Side-chain lessons from a minibinder for a metallopeptidase family protein

The target is a metallopeptidase family protein from Actinomycetes: MTNMPRRSHARRRDRHGRGFRGPVLPMSVPAWRTRADEFDDLLAWDLGTYRRHLGKKMERFDFAVMDVPGHDPAPWEEGIPLARFLPFERPARIHGRIIFYRMPILSALRREADPRLFIHDVVTSQLATALGCMPEDIDYL

The starting binder is: DETRRRLAEAEAIRERFREALRAGDSERQNAAIREMLRLAEAAGAPVPDEDFESLTPEEKHKYFRRIQFHLRFDLGQ

Co-folded model of the target and the binder:
Amino acid sequence: MTNMPRRSHARRRDRHGRGFRGPVLPMSVPAWRTRADEFDDLLAWDLGTYRRHLGKKMERFDFAVMDVPGHDPAPWEEGIPLARFLPFERPARIHGRIIFYRMPILSALRREADPRLFIHDVVTSQLATALGCMPEDIDYL
Amino acid sequence: DETRRRLAEAEAIRERFREALRAGDSERQNAAIREMLRLAEAAGAPVPDEDFESLTPEEKHKYFRRIQFHLRFDLGQ
């Protein structure tokens, strides 16, 4: 019964300057896509916070998000990775790419008491790996 | 502005909490957690309603980091 005003909507028609265009869209967003949108927002925010705290060190990396790993788990990997750092063979200004995997992270979140803190810890761990340091050396928490 | 002031206050509380952990000082750990809870509540951030005073120092550290994150996320735009 809690009614947070939705920008929209609840107000989906308010955007129509030219008449009603109602449900030509999918009728509902799947639950995992809504969680994926929240994940993307939280991830972007946390990377932005790290940019403020770490400055130029963050400029060494290209950041990406993918739904799932492309392929190639190593034989010793116990499961699907949550994120990867892919160093470039010939780094210049950009040393490598850090990729976060939505579906594995969202799956792992189901076991977490605090999903937001979990995502932060994934980011911190992957940045530490890419920087060659320990998470506690960079964690702003 | 007010957001910057609250973030600076949160950082000061964070430093006091870390000192309390290093010192093994349970009373100072609890005091820093109460300060962070007050700050988070004043900023409108979600706060846990679990009791924290009987937690181990490691559990208190997790509890504190949880409040910190929610506060920073709610303040950061």

All structures and binding effects here are computed rather than measured, and they may be mistaken.

What does H70N do in the binder's third helix? Predicted affinity increases. H70 hydrogen-bonds to target D114 and lies against target R116, whereas the smaller asparagine only grazes R116. The reduced contact does not explain the gain, but H70N is carried into the parent, the best design so far.

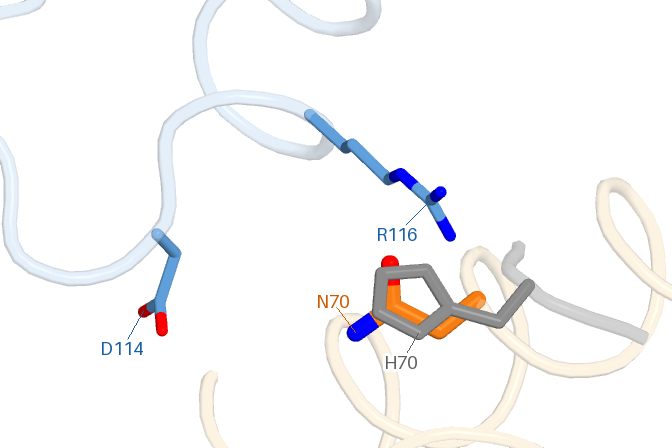
H70N beside target D114 and R116, with the old side chain gray, the new one orange and target residues blue. Here and below, any dashes link polar atoms that lie close in one sampled model; only those that persist from model to model count as bonds in the text.

How do R66Q and D74G fare together on that helix? The calculation disfavors them. Binder R66 trades its salt bridge with target D114 for a hydrogen bond, and glycine removes the bridge from binder D74 to target R116. Binder R65 and F69 also lose touch with target L117 and L42, respectively. Neither mutation can be blamed alone, and neither is kept.

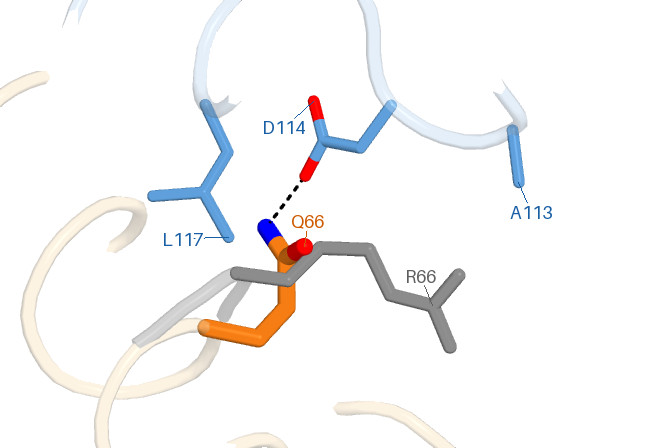
R66Q near target A113, D114 and L117.

What happens with F73Y, also in the third helix? The variant is superior by the score and becomes the parent. Both rings rest against target L42, W45 and R116. Tyrosine's hydroxyl may suit a partly exposed site, though no new contact accounts for the improvement.

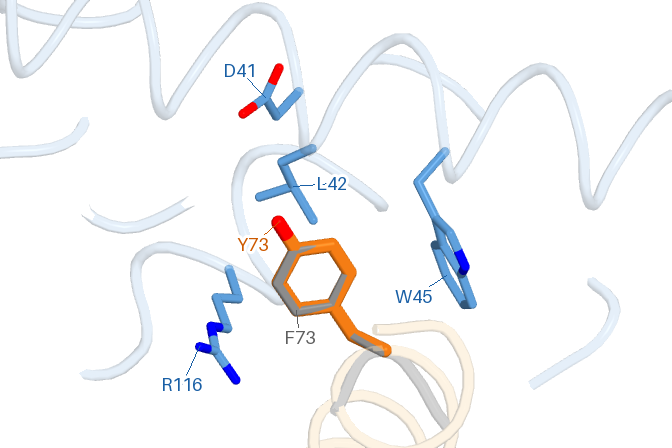
F73Y among target D41, L42, W45 and R116.

What comes of pairing E15D, in the first helix, with G76R, in the terminal loop? The pair is more likely to bind, by the model, and both are carried forward. Position 15 has no lasting contact with the target either way. Arginine lays its long side chain against target W45, which glycine only brushes. Binder F69 also reaches target D46, while binder R14 lets go of target L141. The added cover on W45 is a plausible cause, but this round does not separate the mutations.

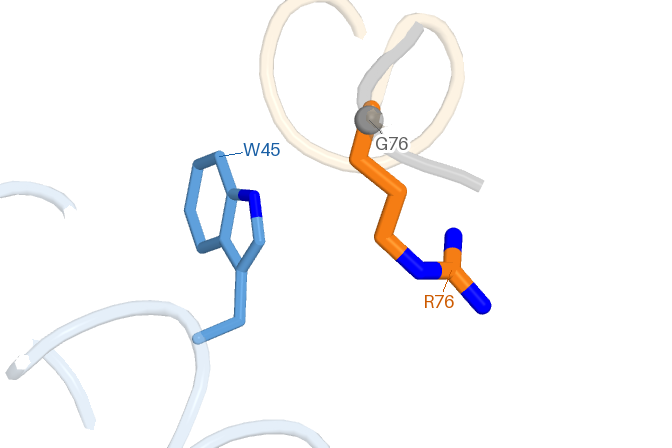
G76R next to target W45.

How does the third helix respond to D74Y? Predicted affinity is about the same, so the parent stays. The salt bridge to target R116 disappears, and tyrosine finds no regular partner. That bridge seems dispensable.

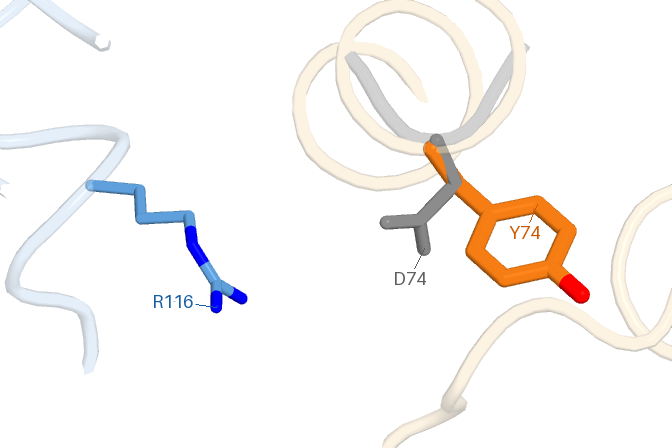
D74Y near target R116.

What about R4A in the first helix with R76T in the loop? The calculation has no clear preference, and the parent is retained. Position 4 is off the interface before and after. Threonine hydrogen-bonds to target W45 where arginine leans on it, suggesting that either way of meeting the tryptophan can serve.

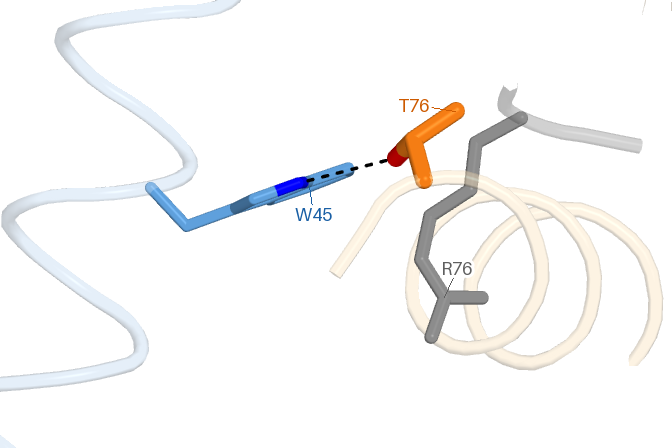
R76T beside target W45.

What is the effect of F69H, in the third helix? The variant is far inferior by the score. Binder F69 sits among target L42, W45, D46, R116, H120 and L141. Histidine keeps W45, H120 and L141 but loses the rest, and binder R76 ends up near the like charge of target R52. A smaller, more polar ring probably fills this largely hydrophobic pocket poorly.

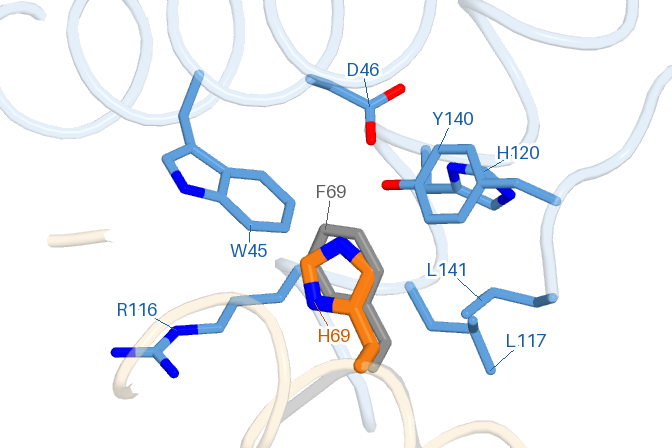
F69H amid target W45, D46, R116, H120 and L141.

Does R28G, in the second helix, alter the prediction? It leaves predicted affinity essentially level and is not adopted. Neither residue engages the target, which fits the indifference.

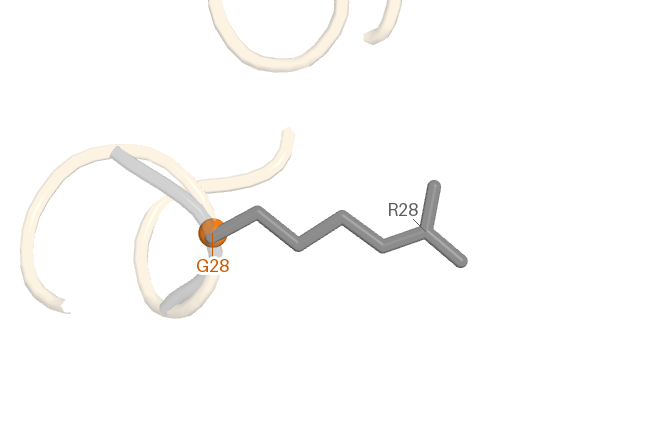
R28G, with no target residue close enough to be drawn.

Where does F69D leave the design? It is much less likely to bind, by the model, which cannot place the binder reliably. Replacing the ring with a short, charged side chain would leave the pocket underfilled and put a carboxylate near target D46, both likely costs.

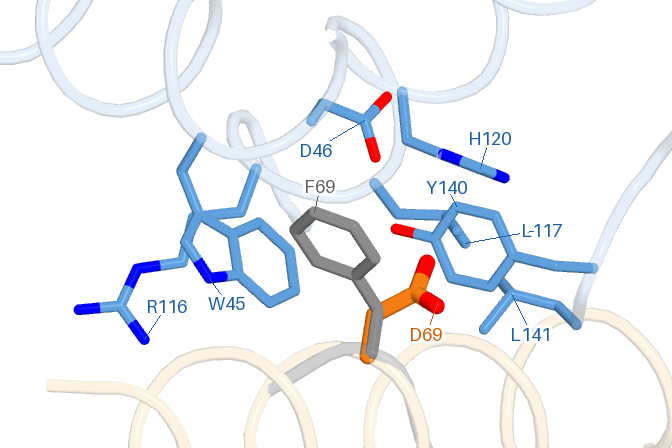
F69D laid onto the parent's pose, near target W45, D46, R116 and H120.

How do F69M and R72G perform together in the third helix? Predicted affinity decreases sharply. Methionine reaches target W45, R116, L117 and H120 but misses L42, D46 and L141. Binder R72 lies against target W45 and Y140, while glycine hardly meets W45. Binder Y73 also slips off target L42. Both mutations thin the packing, so their shares of the loss are unknown.

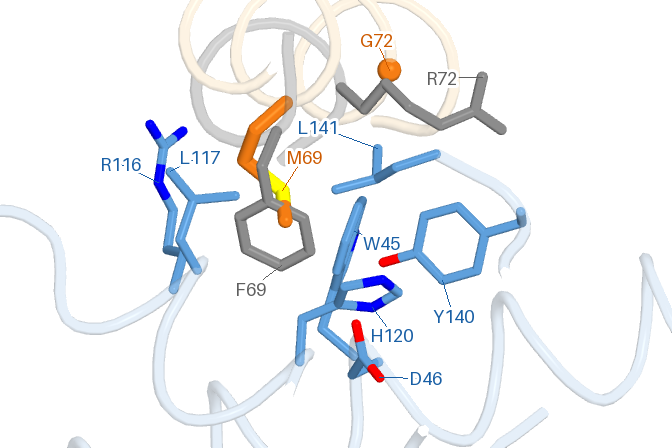
F69M and R72G around target W45, R116, H120 and Y140.

What if R65M, in the third helix, accompanies F69D? The calculation strongly disfavors the pair and yields no trustworthy placement. In the parent, binder R65 lies along target L117 and L141 and forms salt bridges with D121 and D139, bridges that methionine cannot make. Since F69D has a similar result alone, this round says little about R65M.

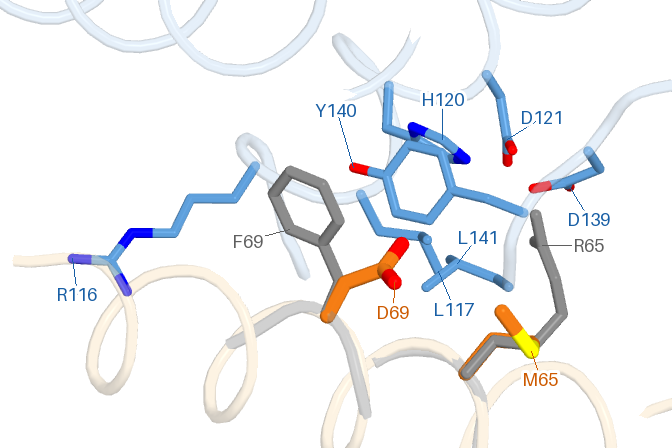
F69D and R65M laid onto the parent's pose, near target H120, D121, D139 and L141.

And what of R65E with its neighbor R66Q? The result is far inferior by the score, with the binding arrangement left uncertain. Glutamate would face target D121 and D139 with their own charge, and glutamine removes a positive charge beside target D114. Repulsion at position 65 is a reasonable suspect, although it is not tested alone.

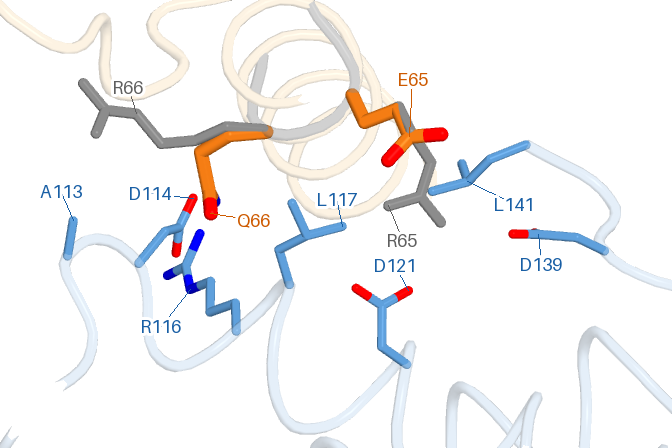
R65E and R66Q laid onto the parent's pose, near target D114, D121 and D139.

What does the model make of Y73D? Predicted affinity decreases greatly. The tyrosine ring covers target L42, W45 and R116, but aspartate only skims the latter two. The binder shifts, and its F69 loses target L42 as well. As phenylalanine also makes the ring's contacts, aromatic bulk appears to matter more than a charge complementary to R116.

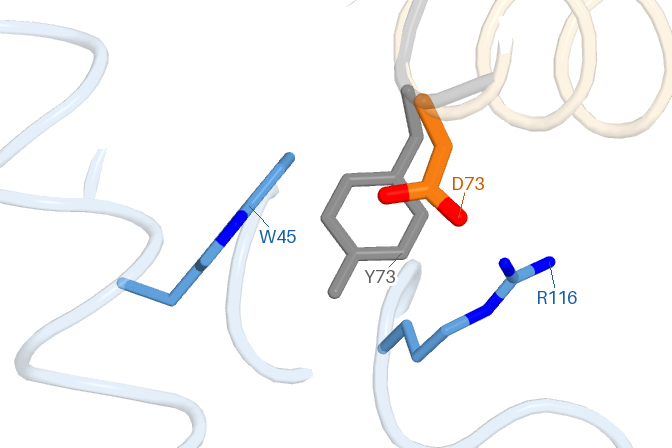
Y73D near target W45 and R116, with the old binder laid onto the new pose.

How does R72Q compare with the parent? It is less likely to bind, by the model. Glutamine still meets target W45 but no longer reaches Y140, and binder F69 loses target D46. Arginine's length seems useful for spanning the two aromatic residues.

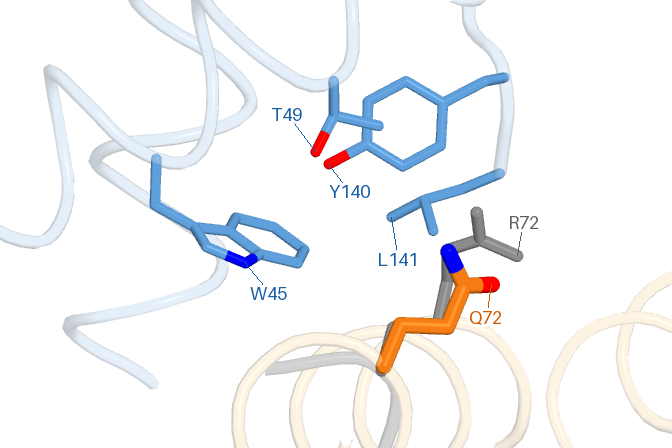
R72Q near target W45, T49, Y140 and L141.

What follows from combining F69Y and D74E? The pair is disfavored by the calculation. Tyrosine retains target W45, R116, H120 and L141 but loses L42 and D46, and glutamate does not maintain the bridge to R116. Because D74Y gives up that bridge with little effect, the likelier cause is a hydroxyl that fits the pocket at position 69 poorly, though this remains an inference.

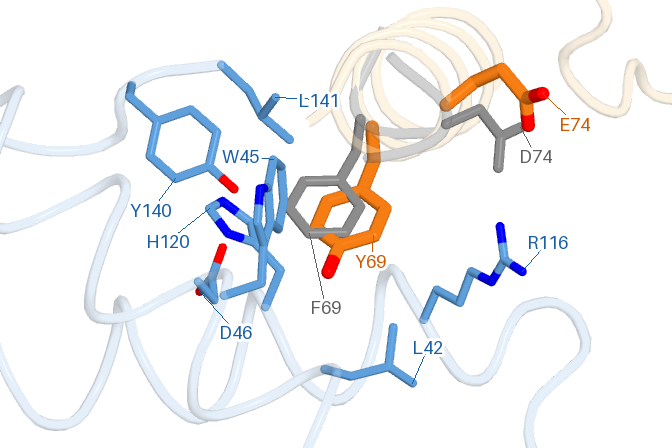
F69Y and D74E near target L42, W45, D46 and R116, with the old binder laid onto the new pose.

What does R65L do on its own? Predicted affinity decreases. Leucine preserves the contacts with target L117 and L141 but gives up the salt bridges to D121 and D139. This suggests that position 65 benefits from a positive charge as well as a hydrophobic stem.

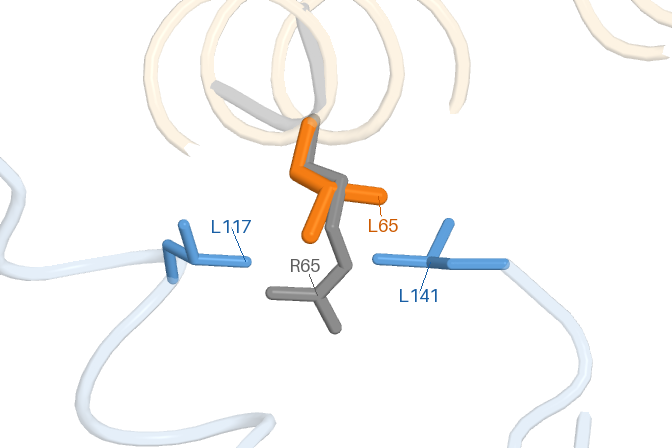
R65L beside target L117 and L141, with the old binder laid onto the new pose.

The best design overall carries E15D, H70N, F73Y and G76R. It is far superior to the start by the score, and its interface is modelled with confidence. In that model, binder N70 hydrogen-bonds to target R116, while binder R14 and R18 hydrogen-bond to the backbone of target Y140 and L141, respectively.

Its sequence is: DETRRRLAEAEAIRDRFREALRAGDSERQNAAIREMLRLAEAAGAPVPDEDFESLTPEEKHKYFRRIQFNLRYDLRQ

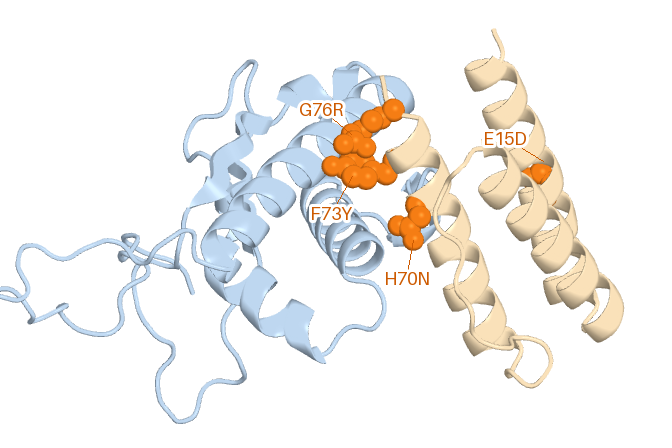
The final complex, with the target pale blue, the binder pale orange and side chains that differ from the start as orange spheres.

For this target, the predictions favor an interface carried by the binder's third helix. Position 69 does best with phenylalanine in the pocket lined by target L42, W45, H120 and L141, and position 73 with an aromatic ring, preferably tyrosine, over L42, W45 and R116. Arginine is favored at 65, facing target D121 and D139, and at 72, spanning W45 and Y140. Asparagine is preferred to histidine at 70, and either arginine or threonine appears to suit 76, beside W45. Keeping R66 near target D114 is prudent, though its role is never isolated. Positions 4, 28 and 74 look tolerant. The changes to avoid, by these predictions, are polar or charged replacements at 69, aspartate at 73, a shorter side chain at 72, and removal or reversal of the positive charge at 65.